The target is 4-oxalocrotonate tautomerase from Burkholderiales.

Target sequence: MPLTRISAPRHLPHAKVKALADAAQEALVSTCNVPPNDLFQLLARFDAEEMILDPTFGGVRRSLDACIVEITFLQGRTDEQKRQLYKQLTARAVEAGFRPDDVMIALVENSRMDWSLGHGVAYADHVQSSKQAES

Starting nanobody binder, numbered sequentially along its chain: QVQLVESGGGLVQAGGSLRLSCAASGYTSSILWIGWFRQAPGKEREGVAAMFMADGGTLYADSVKGRFTISRDKGKNTVYLQMDSLKPEDTATYYCAAITKSSSGILTLHWGQGTQVTVSS

Computed backbone of the complex, before any changes:
């Protein structure tokens, strides 16, 4: 049930931004127990004046091709699952032609009460089972 | 308070060379990054080459690696783009750009006015 938001420079080819989105989904599936068909992605494009990132903060060298990958998902992943998520997402983005320093990842964890999947119903009010983690 | 002034554009035959200059003035100690973008008609503005001002590190777009070289003048805030083995596909308006960081941490993107490069066959 992750919601993935990608902020990308407008000048990047559409296919390259899509490849980053695919890298994020594949990493979520392989490292964070996300079912392969739980796909919610927003891809937003920004002119350079509207997406200004510090080029050196954190000891990296960001180009103006740098992107942000923000993922909102249910709490419960371990620190090690998160480390592997960052590693695998970045490795897959590099395979797609990204510089590793141009991929910034931020996670937002929340609870089932913090989601309504539609119809005005809180996700917390769904019947809980071992399968509930996938939706 | 940072101003960027480009020069050196023009018309050149394919295979030829041009050297672009970007002179920075104002609060130039606040510049973290200075570089070159280009925009061809009907296309988005794209990064070409950049320099990190603290240590002189450089980045290049894949399409220009081995043909373009970014450098800077010692003791001045002038950055150069040497463009060799030019192709018609390099035809564009070239812009100098800089990111500055104020003492309070505010990031600002600055653009020059642009200089035209036309590569004829």
């Amino acid at each position: 049930m992750p919601l993935t938001r990608i902020s990308a420079p407008r000048h990047l080819p559409h296919a390259k931004v899509k490849a980053l989105a695919d890298a994020a989904q594949e990493a979520l599936v392989s490292t964070c127990n996300v079912p392969p068909n739980d796909l919610f992605q927003l891809l937003a494009r920004f002119d350079a004046e509207e997406m200004i990132l510090d080029p050196t903060f954190g000891g990296v060298r960001r180009s103006l091709d740098a992107c942000i990958v923000e993922i909102t998902f249910l709490q419960g992943r371990t620190d090690e699952q998160k480390r592997q998520l960052y590693k695998q997402l970045t490795a897959r983005a590099v395979e797609a032609g990204f510089r590793p320093d141009d991929v910034m990842i931020a996670l937002v964890e929340n609870s089932r009460m913090d989601w309504s999947l539609g119809h005005g119903v809180a996700y917390a009010d769904h019947v809980q089972s071992s399968k509930q983690a996938e939706s | 308070q940072v101003q960027l002034v480009e020069s050196g554009g023009g018309l050149v035959q394919a295979g030829g060379s041009l050297r672009l200059s970007c002179a920075a003035s104002g609060y130039t100690s606040s510049i973290l990054w200075i570089g070159w973008f280009r925009q061809a008609p009907g296309k988005e503005r794209e990064g070409v080459a950049a320099m990190f001002m603290a240590d002189g590190g450089t980045l290049y777009a894949d399409s220009v690696k081995g043909r373009f070289t970014i450098s800077r003048d010692k003791g001045k805030n002038t950055v150069y783009l040497q463009m060799d083995s030019l192709k018609p596909e390099d035809t564009a308006t070239y812009y100098c750009a800089a990111i500055t960081k104020s003492s309070s941490g505010i990031l600002t993107l600055h653009w020059g006015q642009g200089t035209q490069v036309t590569v004829s066959s």

All structures and binding outcomes here are computed predictions, not experimental measurements.

## Trial 1

The binder's Asp55 forms a salt bridge with target Arg61, its Ile99 grazes target Leu53, Pro55 and Leu64, and its Leu107 rests against target Ile52 and Asp54. With aspartate 55 to glutamate, isoleucine 99 to lysine and leucine 107 to isoleucine, is predicted binding better, worse or the same?

Far worse, so the starting design remains the baseline, the best so far. No reliable complex emerges. Placing lysine's charge near nonpolar side chains is one possible cause.

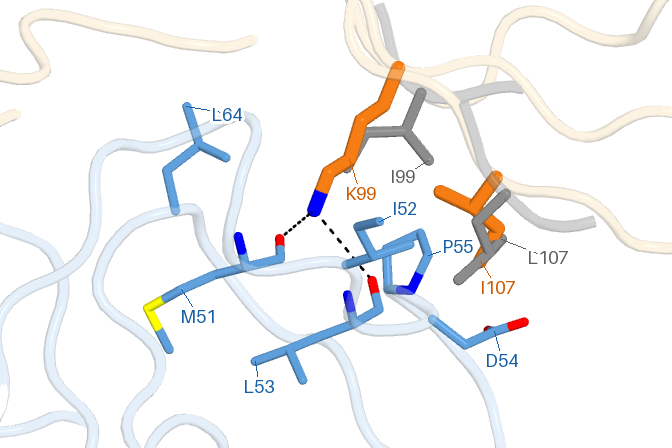
Leucine 107 to isoleucine and isoleucine 99 to lysine, with old side chains gray, new ones orange, and target residues including Ile52, Asp54 and Leu64 blue. Each close-up shows one of several predicted models, with close polar atoms joined by dashes; only those that persist from model to model count as bonds in the text.

## Trial 2

Binder Phe52 touches target Pro55, Thr56 and Arg61, while binder Leu109 meets target Ala48, Glu49 and Ile52. After phenylalanine 52 to arginine and leucine 109 to isoleucine, does the nanobody bind more or less avidly?

Much less avidly, the prediction suggests. Its placement becomes uncertain; the arginine may be repelled by target Arg61, or the isoleucine may fit poorly.

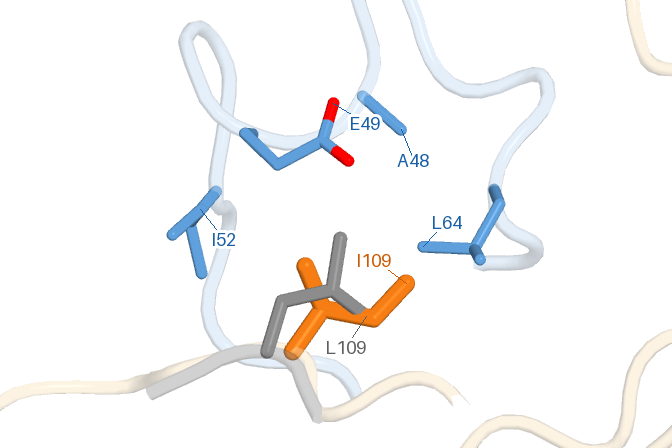
Leucine 109 to isoleucine, overlaid on the earlier pose beside target Ala48, Glu49 and Ile52.

## Trial 3

Binder Leu32 touches target Pro55, binder Lys101 pairs with target Asp54, and binder Leu109 meets the target helix at Ala48 and Glu49. Any binding penalty from leucine 32 to isoleucine, lysine 101 to alanine and leucine 109 to isoleucine?

Yes, a large predicted penalty, with no dependable pose. Alanine cannot keep the salt bridge, though the substitution at 109 is also suspect.

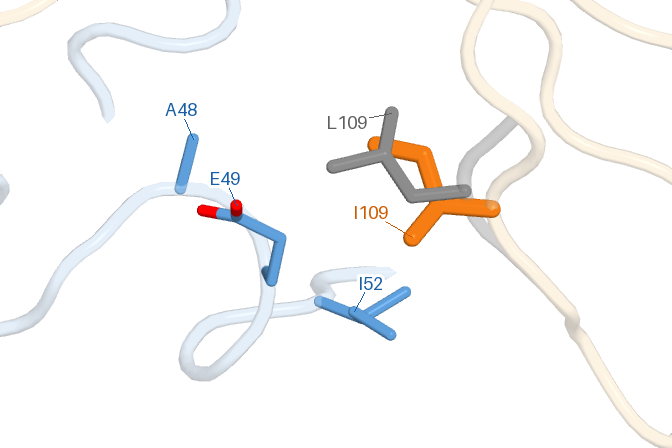
Leucine 109 to isoleucine beside target Ala48, Glu49 and Ile52.

## Trial 4

Binder Leu59 contacts target Ser63 and Arg99, while binder Leu107 and Leu109 share target Ile52. Do leucine 59 to valine, leucine 107 to isoleucine and leucine 109 to glycine leave binding better, worse or the same?

Far worse, as modelled, and no clear binding mode appears. Glycine removes a hydrophobic side chain and may loosen the CDR3 loop.

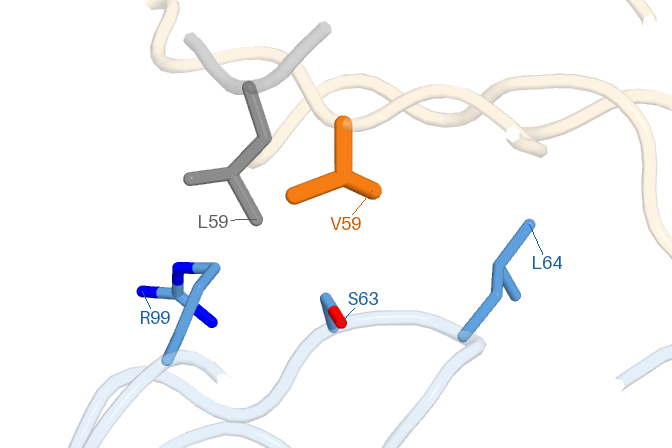
Leucine 59 to valine near target Ser63, Leu64 and Arg99.

## Trial 5

Binder Leu32 lies against target Pro55, and binder Leu59 against target Ser63 and Arg99. After leucine 32 to isoleucine and leucine 59 to isoleucine, is binding tighter or weaker?

Apparently neither; predicted binding looks about unchanged, and the baseline stays. Both isoleucines keep those partners, suggesting tolerance for altered branching, although binder Leu109 loses target Glu49.

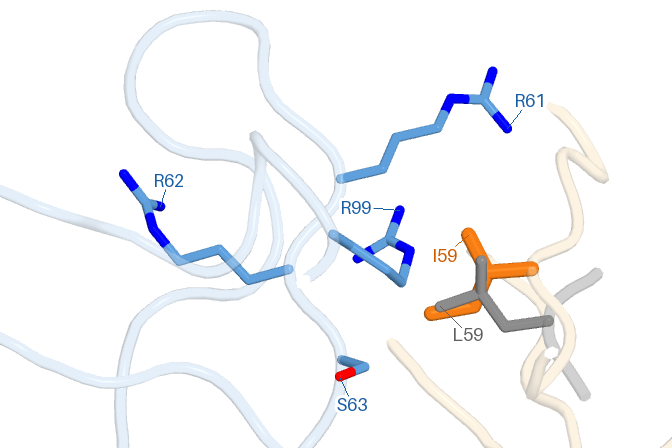
Leucine 59 to isoleucine near target Ser63 and Arg99.

## Trial 6

Binder Phe52 covers target Pro55, Thr56 and Arg61, and binder Gly57 just reaches that arginine. Any penalty from phenylalanine 52 to arginine and glycine 57 to tyrosine?

Yes, a heavy one in the prediction. Without a trustworthy pose the cause is unclear, but this second setback with arginine fits repulsion from target Arg61.

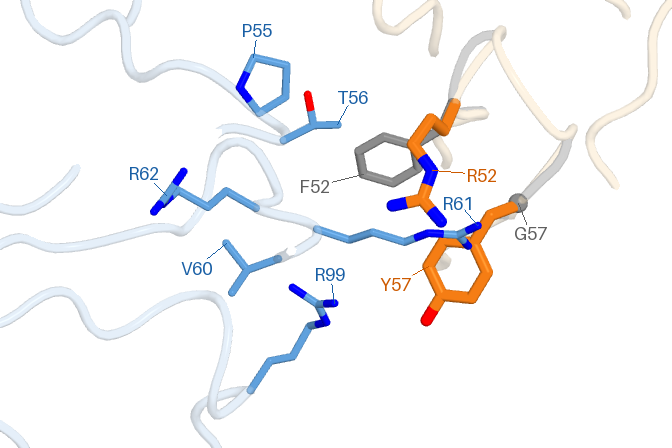
Phenylalanine 52 to arginine and glycine 57 to tyrosine, overlaid on the earlier pose near target Pro55 and Arg61.

## Trial 7

Binder Trp33 contacts target Pro55 and Leu64, and binder Phe52 contacts target Pro55, Thr56 and Arg61. Is a variant with tryptophan 33 to tyrosine and phenylalanine 52 to tryptophan better than the baseline, worse or the same?

Better in predicted binding, and it becomes the baseline. Tyr33 keeps the old contacts, adds target Ser63 and hydrogen-bonds to the backbone of target Leu64. Trp52 lies against target Pro55, Arg61, Arg62, Ser63 and Arg99, hydrogen-bonding to the backbone at Pro55 and Arg62. Rings bearing well-placed donors probably suit this loop's exposed backbone, though neither substitution is tested alone.

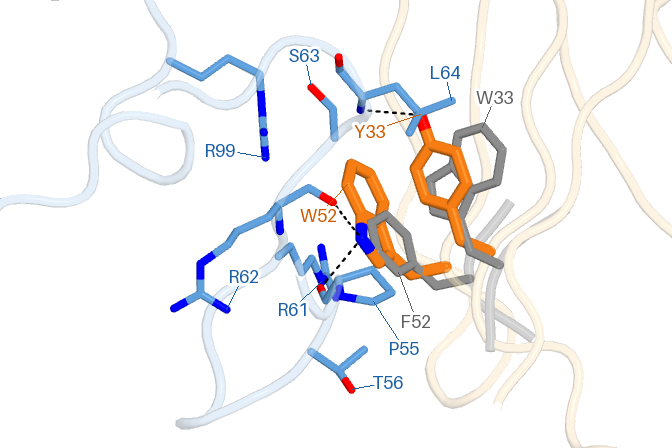
Phenylalanine 52 to tryptophan and tryptophan 33 to tyrosine near target Pro55, Arg62 and Leu64.

## Trial 8

Binder Gly57 skims target Arg61, binder Leu59 touches target Arg99, and binder Leu107 meets target Ile52 and Asp54. After glycine 57 to leucine, leucine 59 to isoleucine and leucine 107 to asparagine, does the nanobody bind more or less avidly?

Less avidly, by prediction. Leu57 contacts target Arg61 and Ile59 keeps target Arg99. Asn107 hydrogen-bonds to target Asp54 but gives up Ile52, perhaps a poor trade for hydrophobic contact. Binder Trp52 also loses its bond to target Arg62.

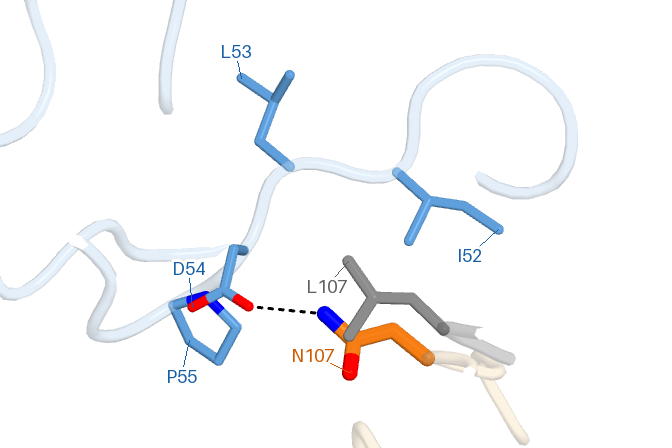
Leucine 107 to asparagine near target Ile52 and Asp54.

## Trial 9

Binder Leu107 touches target Ile52 and Asp54, and binder Leu109 touches target Ala48, Glu49, Ile52 and Leu64. Any cost from leucine 107 to phenylalanine and leucine 109 to phenylalanine?

Yes, a large computed cost, with no convincing complex. The rings may be too bulky for this patch.

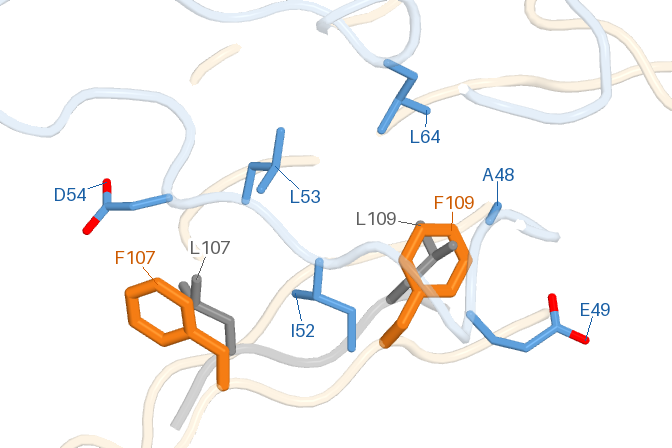
Leucines 107 and 109 to phenylalanine near target Glu49, Ile52 and Asp54.

## Trial 10

In the binder, Ser29 has no steady partner, while Gly57 and Ala97 only brush target Arg61 and Leu64, respectively. Do serine 29 to aspartate, glycine 57 to tryptophan and alanine 97 to valine make binding better, worse or the same?

Better, as predicted by the modelling, and all three join the baseline. Trp57 settles against target Arg61 and Val97 against target Leu64, while binder Asp29 remains unengaged. The added packing may outweigh the loss of hydrogen bonds from binder Tyr33 and Trp52 to target Leu64 and Arg62.

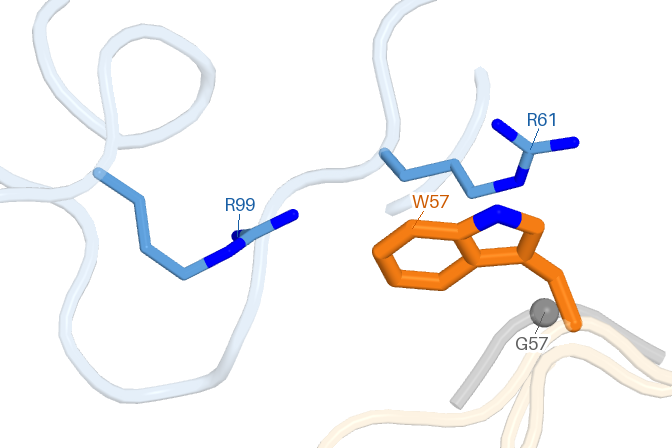
Glycine 57 to tryptophan near target Arg61 and Arg99.

## Trial 11

Binder Leu32 touches target Pro55, and binder Met53 makes no lasting target contact. After leucine 32 to proline and methionine 53 to proline, is binding tighter or weaker?

Tighter, the prediction suggests, and both prolines enter the baseline. Binder Pro32 keeps target Pro55, which binder Leu107 now also reaches. Contacts explain little here; the prolines may stiffen CDR1 and CDR2 in useful shapes.

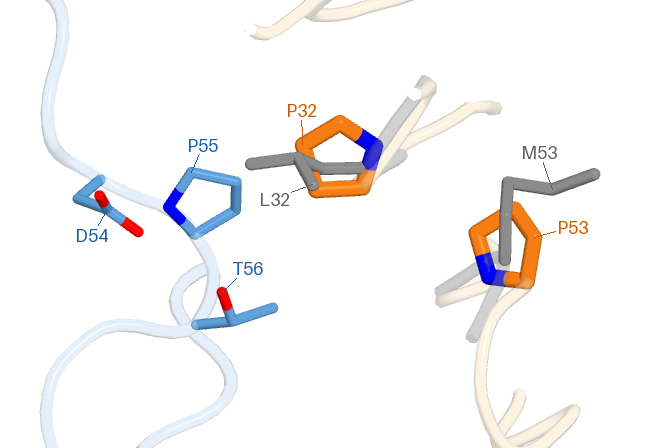
Leucine 32 to proline and methionine 53 to proline near target Asp54, Pro55 and Thr56.

## Trial 12

Binder Asp55 pairs with target Arg61, and binder Leu109 spans target Ala48, Glu49, Ile52 and Leu64. Any penalty from aspartate 55 to leucine and leucine 109 to alanine?

Yes, a steep predicted penalty. Leu55 touches target Thr56 instead, and Ala109 retains only target Ile52. Both the lost salt bridge and the reduced packing could contribute.

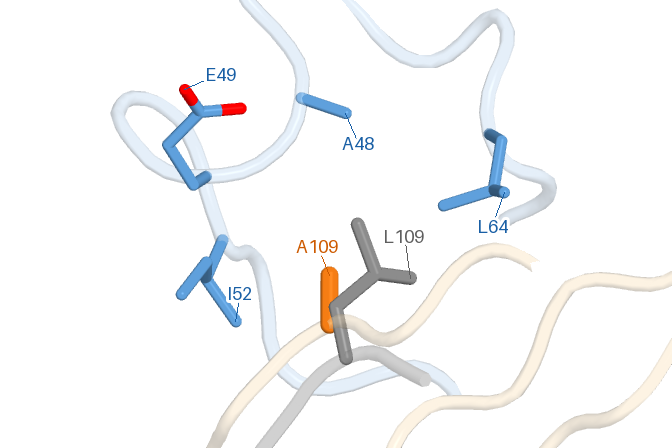
Leucine 109 to alanine near target Ala48, Glu49, Ile52 and Leu64.

## Trial 13

Binder Tyr33 covers target Pro55, Ser63 and Leu64, while binder Asp55 and Leu59 engage target Arg61 and Arg99, respectively. With tyrosine 33 to valine, aspartate 55 to tyrosine and leucine 59 to isoleucine, is binding better, worse or the same?

Far worse, by computation. Val33 keeps only target Pro55, Tyr55 trades the salt bridge for contact with target Thr56, and Ile59 retains target Arg99. The missing charge pair is again a plausible cause.

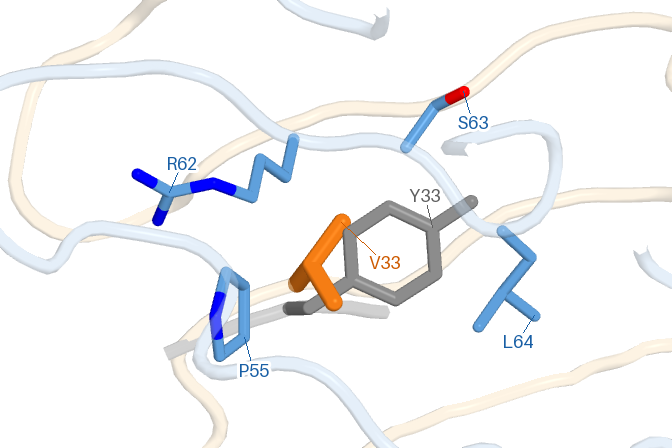
Tyrosine 33 to valine near target Pro55, Ser63 and Leu64.

## Trial 14

Binder Ile34 has no steady partner, binder Trp52 hydrogen-bonds to target Pro55, and binder Trp57 leans on target Arg61. After isoleucine 34 to methionine, tryptophan 52 to phenylalanine and tryptophan 57 to glycine, does the nanobody bind more or less avidly?

Less avidly, as modelled. Gly57 scarcely reaches target Arg61. Phe52 still meets the target loop but cannot donate the backbone hydrogen bond, which may explain part of the decline.

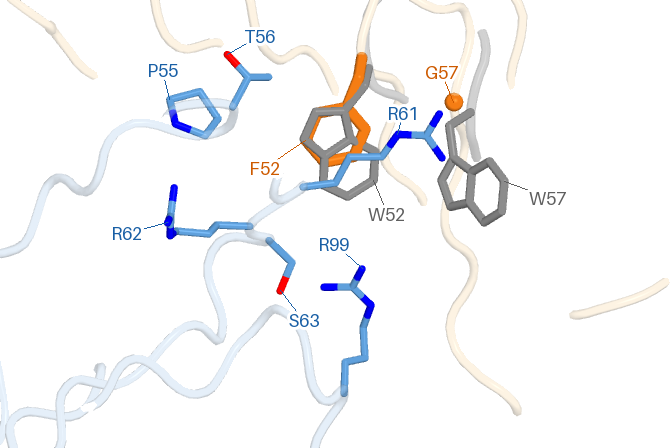
Tryptophan 52 to phenylalanine and tryptophan 57 to glycine near target Pro55 and Arg61.

## Trial 15

Binder Leu59 touches target Arg99, and binder Val97 touches target Leu64. Any cost from leucine 59 to methionine and valine 97 to lysine?

Yes, a large one is predicted. Both keep their partners, but binder Leu107 loses target Pro55 and binder Leu109 loses target Glu49. Burying lysine's charge against a leucine is probably unfavorable.

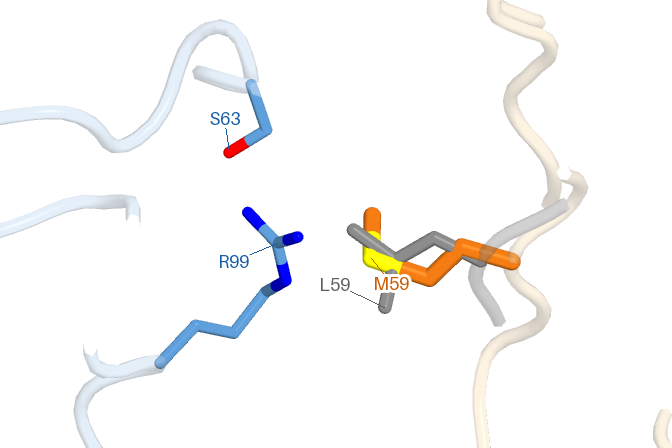
Leucine 59 to methionine near target Ser63 and Arg99.

## Trial 16

Binder Trp52 spans target Pro55 and Arg61 through Ser63, and binder Leu59 meets target Arg99. Do tryptophan 52 to aspartate and leucine 59 to glutamine leave binding better, worse or the same?

Far worse in the prediction. Asp52 forms a salt bridge with target Arg61, and Gln59 keeps target Arg99. A charge pair seemingly cannot replace the broad aromatic surface.

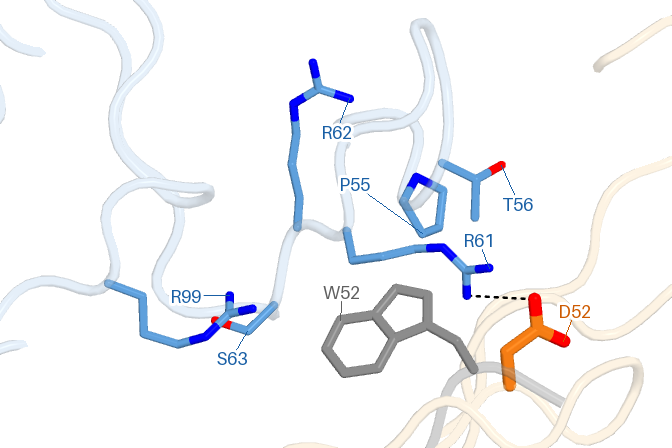
Tryptophan 52 to aspartate near target Pro55, Arg61 and Arg62.

## Trial 17

Binder Asp55 pairs with target Arg61, and binder Leu107 contacts target Ile52, Asp54 and Pro55. After aspartate 55 to threonine and leucine 107 to isoleucine, is binding tighter or weaker?

It is expected to be much weaker. Thr55 touches target Arg61 without a salt bridge, and binder Ile107 and Trp52 both lose packing against target Pro55. Lost charge and altered branching may each matter.

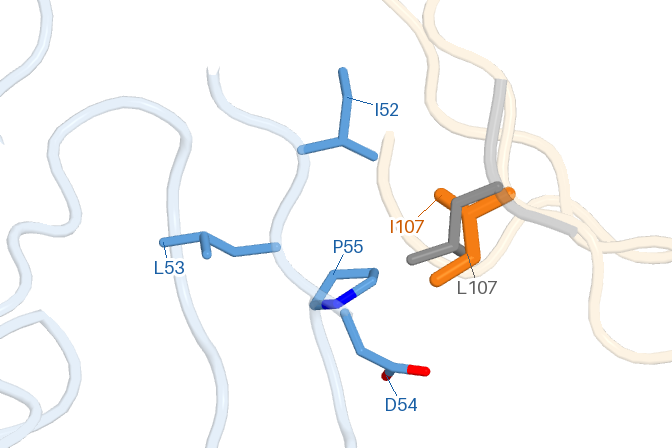
Leucine 107 to isoleucine near target Ile52, Asp54 and Pro55.

## Trial 18

Binder Tyr33 contacts target Pro55, Ser63 and Leu64, and binder Trp57 rests on target Arg61. Any penalty from tyrosine 33 to isoleucine and tryptophan 57 to glycine?

Essentially none is predicted, and no bonus either, so the baseline stays. Ile33 keeps target Pro55 and Ser63, while Gly57 only grazes target Arg61. Binder Trp52 regains its hydrogen bond to target Arg62, possibly compensating.

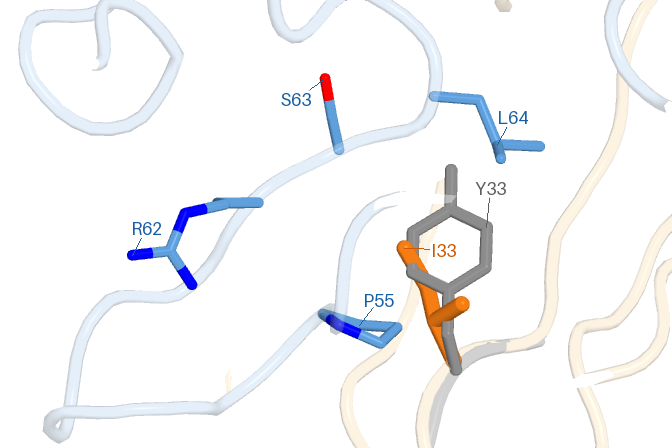
Tyrosine 33 to isoleucine near target Pro55, Ser63 and Leu64.

## The resulting design

Which design comes out best? The one from trial 11, which also carries the substitutions of trials 7 and 10 and is predicted to bind far better than the start.

Final sequence: QVQLVESGGGLVQAGGSLRLSCAASGYTDSIPYIGWFRQAPGKEREGVAAMWPADGWTLYADSVKGRFTISRDKGKNTVYLQMDSLKPEDTATYYCVAITKSSSGILTLHWGQGTQVTVSS

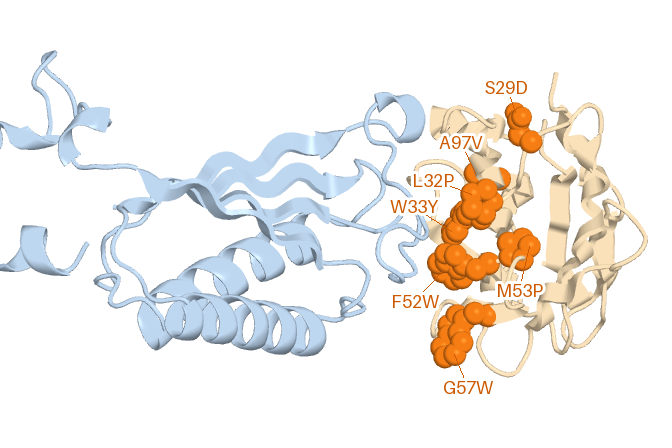
The final complex, with the target pale blue, the binder pale orange and side chains that differ from the start as orange spheres.

## What does this target want from a binder?

Substitutions always come in groups here, so individual preferences are inferences. The predictions favor tryptophan at binder position 52, offering a broad ring and a backbone hydrogen bond to the target loop from Pro55 to Ser63. They also favor aspartate at binder 55, facing target Arg61, and leucines at binder 107 and 109, around target Ile52. Every variant replacing that aspartate or either leucine fares worse, even with similar side chains.

The favored design also has Val97 and Ile99 against target Leu64, Lys101 paired with target Asp54, and prolines at 32 and 53. Binder positions 33, 57 and 59 appear more forgiving.

The predictions argue against charged residues at binder 52, lysine near target Leu64, and shrinking, enlarging or rebranching the binder's leucines at 107 and 109.